The target was the protein component of ribonuclease P from Actinomycetota.

Target sequence: MLIPVLPAKNRLRTSKDFALTTKTGVRATSLSLVVYLKTNVNGSSAPRIGLIVNKSVGGSVVRHRVSRQLRHLISAHIQNLPLNSQLVIRVLRNQPNFDAELNDLMPKVLSKTAVSA

Starting nanobody, numbered sequentially along the chain: QVQLVESGGGLVQAGDSLRLSCAASGRTSSAFYLGWFRQALGKEREFVAVILTISGRTYYTDSVKGRFTISRDNAKNTVYLQMNSLKPEDTAVYYCARSTEYRPSSAYNADGYDYWGQGTQVTVSS

Predicted structure:
Amino acid sequence: MLIPVLPAKNRLRTSKDFALTTKTGVRATSLSLVVYLKTNVNGSSAPRIGLIVNKSVGGSVVRHRVSRQLRHLISAHIQNLPLNSQLVIRVLRNQPNFDAELNDLMPKVLSKTAVSA
Amino acid sequence: QVQLVESGGGLVQAGDSLRLSCAASGRTSSAFYLGWFRQALGKEREFVAVILTISGRTYYTDSVKGRFTISRDNAKNTVYLQMNSLKPEDTAVYYCARSTEYRPSSAYNADGYDYWGQGTQVTVSS
Repeated sequence: MLIPVLPAKNRLRTSKDFALTTKTGVRATSLSLVVYLKTNVNGSSAPRIGLIVNKSVGGSVVRHRVSRQLRHLISAHIQNLPLNSQLVIRVLRNQPNFDAELNDLMPKVLSKTAVSA
Repeated sequence: QVQLVESGGGLVQAGDSLRLSCAASGRTSSAFYLGWFRQALGKEREFVAVILTISGRTYYTDSVKGRFTISRDNAKNTVYLQMNSLKPEDTAVYYCARSTEYRPSSAYNADGYDYWGQGTQVTVSS
């Protein structure tokens, strides 16, 4: 059995935390994805990530496949997230290259939260 | 254009400490990664340490953990590498590097970096 790509310590778990992130976090949007980032969150120091896969993406099999794909892709980005942060990725549609969209969106939301010179 | 200049290298004995500096001039607000790499004679350039500029998190190759510390001073556009408990195996030319692109999978590889200094020699005698 394969070990989960996204460890439990990095999983966003409660509807309250999802709502906090999507309603009060900074956001960036691409063709298929919306990424929300909330920083300075009380609780666990490790970054926590949650997924929302809209029903418009497809049936249950497709949505589970998309979820697995995104959990794998986001694992490369975890180290770039601030401690004490929450990230939510909302999937609007199934598309062939989520990797490119994440690579575009992640620096955008990260830059909106950065203290710059 | 960003210009990177390393300093602080030299010849030291095993167990000694050195502090390397990397001064940057030019456009500095676009960097995502600030890194140190090293290249021993006859070997490929290898990752030593990185600061992820937006999160502030730092990462190190295993052989230097606990001995080396990367830090920065944004006001001076300078990145430091504090090297303690130096070993002969640390002998190398040390390069600072900067990436202007977000490449999360490549932050530990030289090919993920766009700008490089000319290097500073560190030699650790036994």

All structures and outcomes here were predicted computationally, and none was tested by experiment.

The first mutant carried Y102->E in the nanobody's CDR3. The tyrosine had hydrogen-bonded to target H77 and lain against H77, N80, M106, P107 and L110. Predicted affinity decreased sharply, and the mutant could not be placed reliably on the target. A charged carboxylate was probably a poor substitute for a ring on this partly nonpolar surface.

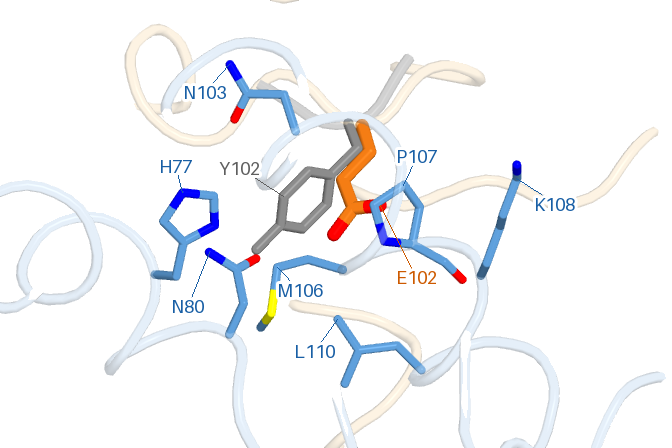
Y102->E, overlaid on the parent's pose near target H77, N80, M106 and P107, with the old side chain gray, the new one orange and target residues blue. Dashes in these pictures mark polar contacts in a single prediction; some don't hold up in repeat predictions, and the text doesn't count them.

R57->D altered a CDR2 arginine that had hydrogen-bonded to the target backbone at I78 and L81 and touched L83. By the model, this mutant was far less likely to bind, and its pose was uncertain. Backbone carbonyls need a hydrogen-bond donor, and the short, acidic aspartate presumably could not serve them.

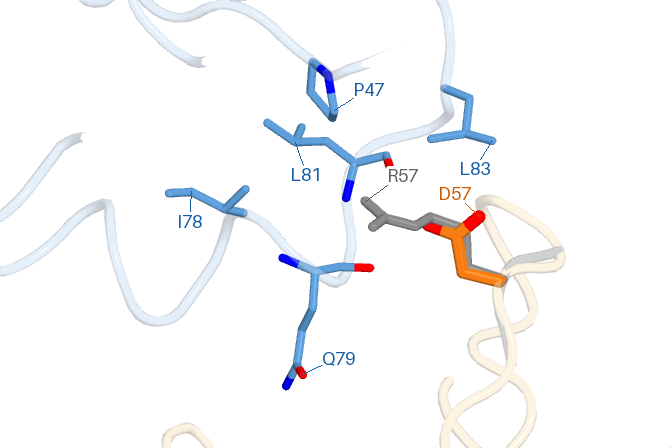
R57->D, overlaid on the parent's pose near target I78, L81 and L83.

F32->Y/Y33->D/Y102->W changed three rings together. In CDR1, F32 had rested on target P107 and Y33 had hydrogen-bonded to target N80, while Y102 spanned both. The predicted effect was strongly negative. With no dependable pose, the loss could not be assigned to any one replacement.

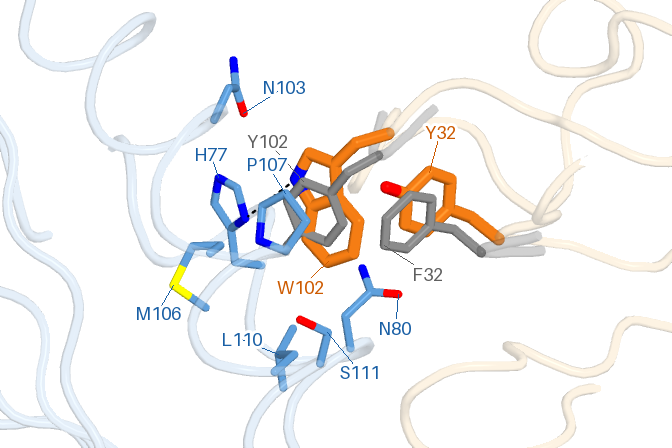
Y102->W and F32->Y, with target H77, N80, M106 and P107.

Y33->L removed the ring and hydroxyl that had met target N80. Predicted affinity stayed about level, and the starting design remained the parent. Leucine made no lasting contact, but binder F32 moved from P107 to N80, Y102 hydrogen-bonded to N80, and S105 formed a backbone hydrogen bond with target A76. These neighbors may have compensated.

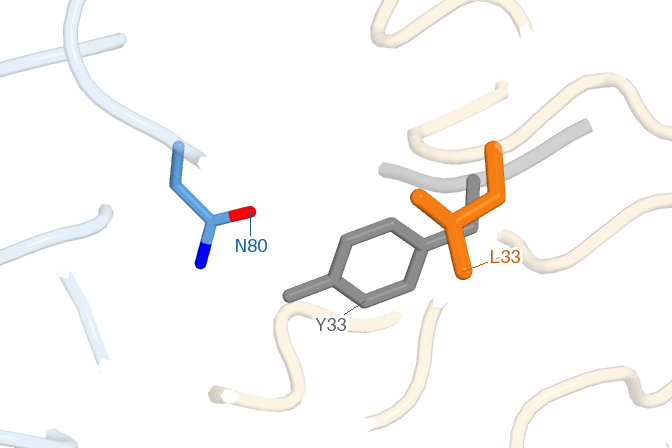
Y33->L, with target N80.

A107->R lengthened a CDR3 residue that had made no persistent contact. The mutant was predicted to bind more tightly and became the parent. Arginine hydrogen-bonded to the backbone of target A76 and to Q79 and N80, and binder Y102 also gained a bond to N80. A long side chain with several donors apparently reached polar groups that alanine could not.

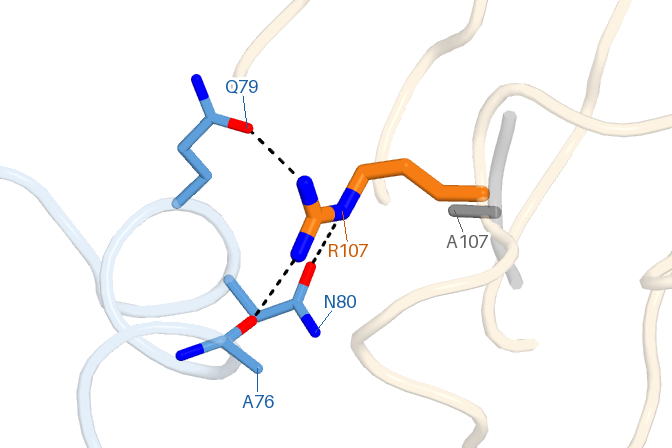
A107->R, with target A76, Q79 and N80.

R57->M replaced the arginine that, in this parent, bonded to the backbone of target L81 and lay against L83. Predicted affinity fell steeply, and no clear binding arrangement emerged. Methionine is long and flexible but has no side-chain donor, which suggested that length alone was insufficient.

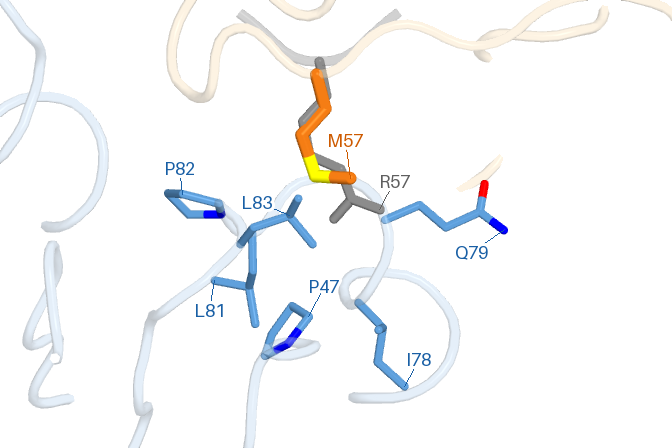
R57->M, with target I78, L81 and L83.

Y108->P removed a CDR3 hydrogen bond to target Q79. The model judged this mutant less likely to bind. Proline did not engage the target, and binder R107 lost its bond to the A76 backbone, although R57 regained one to I78. Besides lacking the hydroxyl, proline may have distorted the loop beside R107.

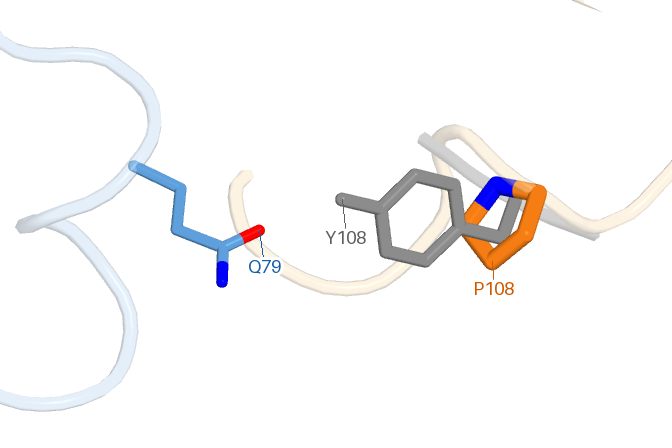
Y108->P, with target Q79.

I54->F enlarged a CDR2 side chain that had touched target L110 and A114. Predicted affinity increased, and the replacement joined R107 in the parent. Phenylalanine lay against L110 and N80, its broad ring probably covering this part of the helical surface better than branched isoleucine.

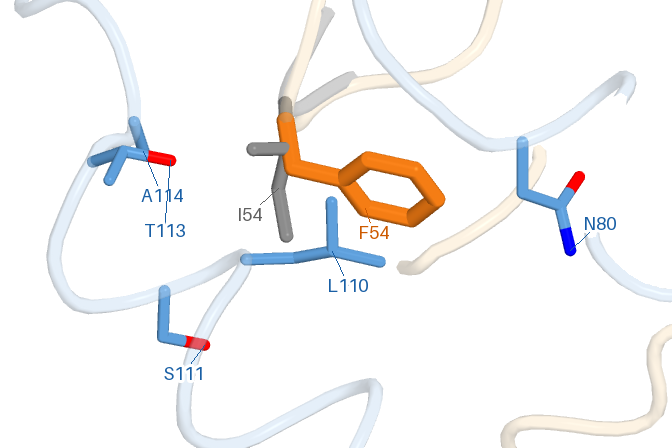
I54->F, with target N80, L110 and A114.

S55->G/S105->R/S106->A replaced three serines. S55 in CDR2 had rested on target P82; in CDR3, S105 had grazed target A76 and S106 had no regular partner. The predicted effect was positive, and all three were carried forward. R105 packed against A76 and formed a salt bridge with target D99, G55 only brushed P82, and A106 stayed clear. Binder F54 exchanged N80 for S111, and R57 again bonded to the I78 backbone. The gain could be credited only to the set.

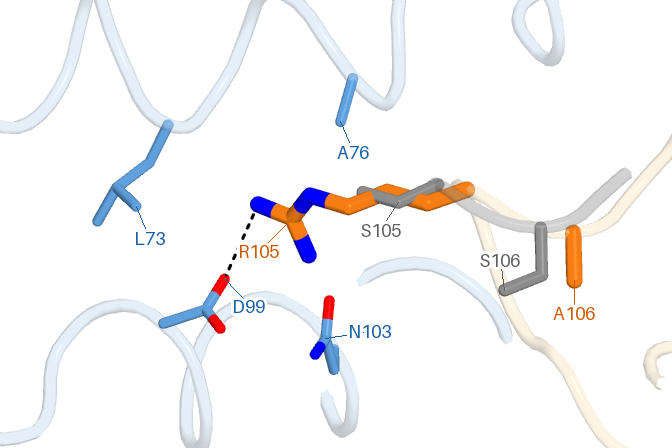
S105->R and S106->A, with target A76 and D99.

R105->Q took the charge from the residue that touched target A76 and paired with D99. The mutant was about as likely to bind, by the model, so the parent kept arginine. Glutamine still lay on A76, while binder P104 left A76 and gained a backbone hydrogen bond to N80. The salt bridge thus seemed dispensable, perhaps because water competes well for exposed charges.

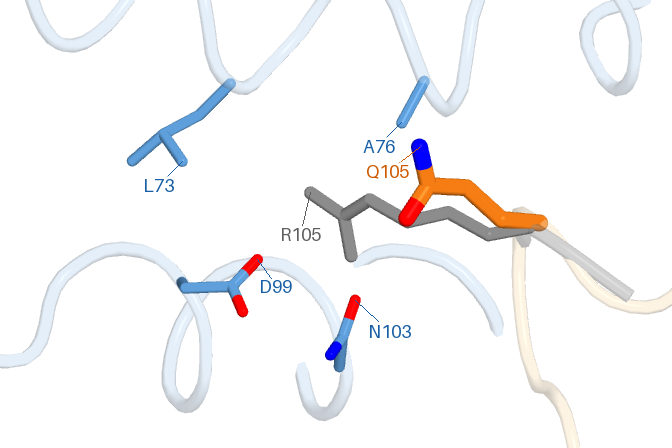
R105->Q, with target A76 and D99.

R57->W exchanged an arginine that now bonded to the backbone of target I78 and L81 and packed against Q79, P82 and L83. The mutant was predicted to bind much more weakly. Tryptophan retained only P82, and the nanobody shifted, with Y33 and Y102 no longer packing on target N80. The rigid indole apparently could not present its single donor to the same carbonyls.

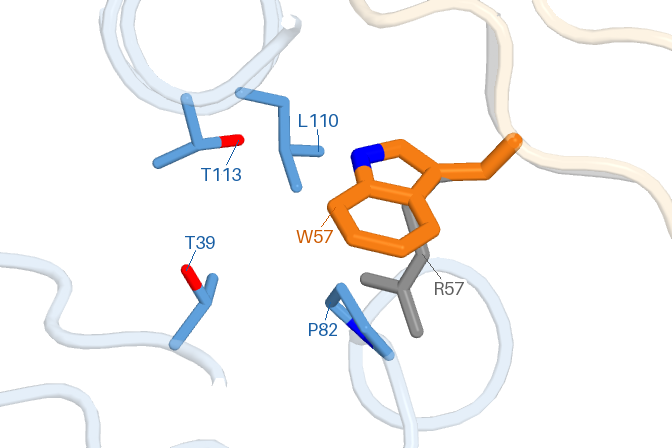
R57->W, with the parent overlaid on the new pose near target T39, P82, L110 and T113.

R57->P put a compact ring in place of the same arginine and its two backbone bonds. Predicted affinity decreased greatly. Proline made only glancing contact with target Q79, L81 and L83, consistent with a site that needed both reach and donors.

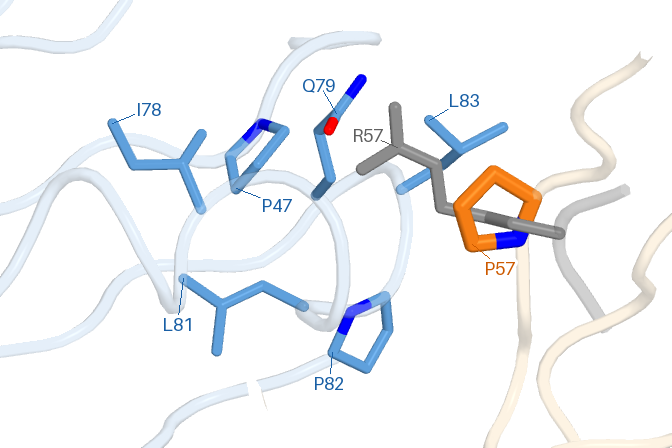
R57->P, with target I78, Q79, L81 and L83.

Y59->V shortened a CDR2 tyrosine that had lain on target Q79 and hydrogen-bonded to its backbone. The predicted effect was large and negative. Valine scarcely reached Q79, and binder R107 lost its bond to N80. The tyrosine probably mattered both as a packing surface and as a spacer that positioned a hydroxyl.

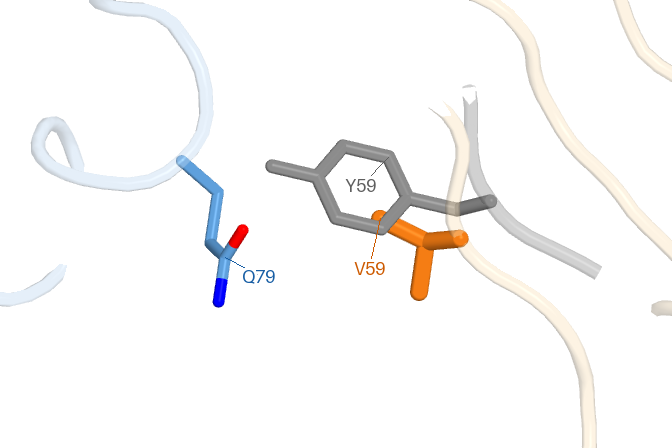
Y59->V, with target Q79.

Y33->K/G55->L/Y102->L altered the tyrosine on target N80, the glycine beside P82 and the tyrosine bonded to H77 and N80. By the model, binding became much less likely, and no pose was trustworthy. Loss of Y102 was a plausible cause, given the earlier glutamate mutant, but it was not isolated here.

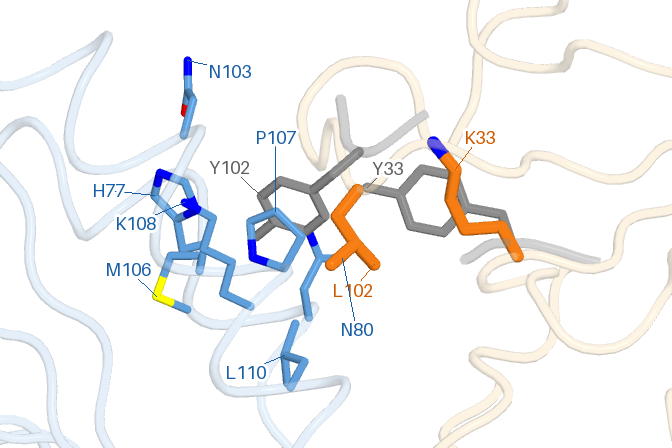
Y102->L and Y33->K, overlaid on the parent's pose near target H77, N80, M106 and P107.

Y33->T/G55->V/R57->Y changed the residues facing target N80, P82 and the I78 and L81 backbone, respectively. Much weaker binding was predicted. T33 lost contact, V55 packed against L81 and P82, and Y57 bonded to the backbone of L83 instead. Binder Y59 also lost its bond to Q79. The result fitted the other replacements of R57, though all three changes could have contributed.

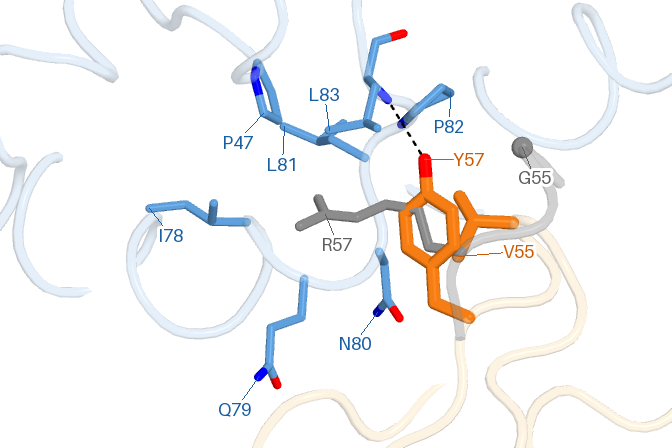
R57->Y and G55->V, with target I78, L81, P82 and L83.

P104->K replaced a CDR3 proline that had rested on target A76, H77 and N103. Predicted affinity decreased. Lysine kept A76 and H77, made a backbone hydrogen bond to N80 and paired with D99, but binder R105 lost its own bridge to D99 and F54 lost A114. One salt bridge had merely replaced another, possibly at the cost of the loop's rigidity.

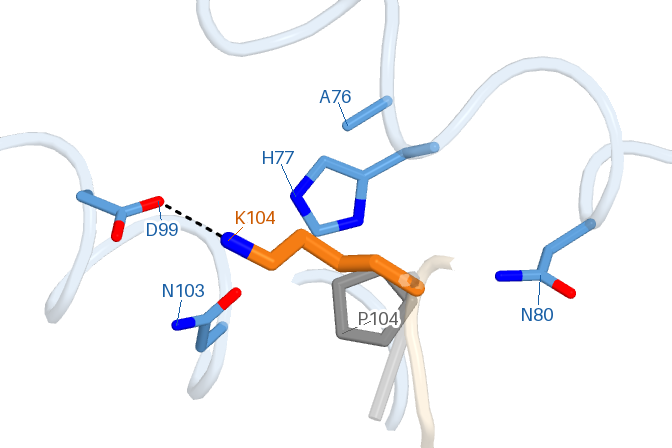
P104->K, with target A76, H77, D99 and N103.

The best design overall carried I54->F/S55->G/S105->R/S106->A/A107->R. It had a confidently modelled interface and was predicted to bind much more tightly than the starting nanobody.

Final sequence: QVQLVESGGGLVQAGDSLRLSCAASGRTSSAFYLGWFRQALGKEREFVAVILTFGGRTYYTDSVKGRFTISRDNAKNTVYLQMNSLKPEDTAVYYCARSTEYRPRARYNADGYDYWGQGTQVTVSS

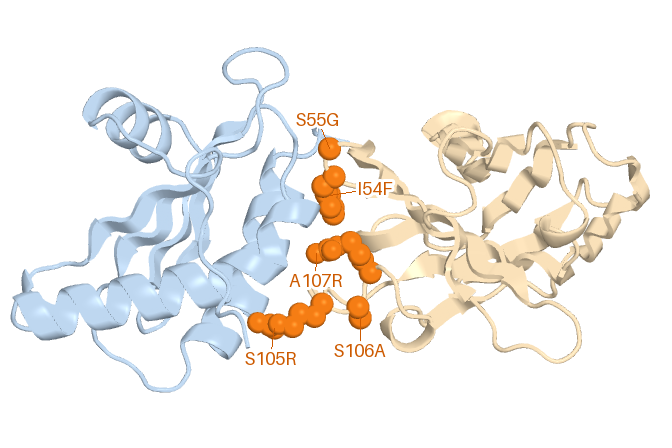
The final complex, with the target pale blue, the nanobody pale orange and side chains that differ from the start as orange spheres.

The predictions favored a binder that offered well-placed hydrogen-bond donors to the target's A76 to L81 stretch and aromatic rings to the neighboring helix. Among the binder's positions, 57 called for arginine, which reached the backbone of I78 and L81 as no tested substitute did. Arginine at 107 engaged A76, Q79 and N80, and tyrosines at 59 and 108 held Q79. Tyrosine at 102 linked H77 and N80 to M106 and P107, while phenylalanine at 54 covered L110, S111 and A114. Position 33 tolerated leucine, and 105 accepted glutamine as readily as arginine, so the bridge to D99 appeared optional. The predictions argued against acids at 57 or 102, nonpolar or aromatic substitutes at 57, a short side chain at 59, proline at 108, and trading the proline at 104 for lysine.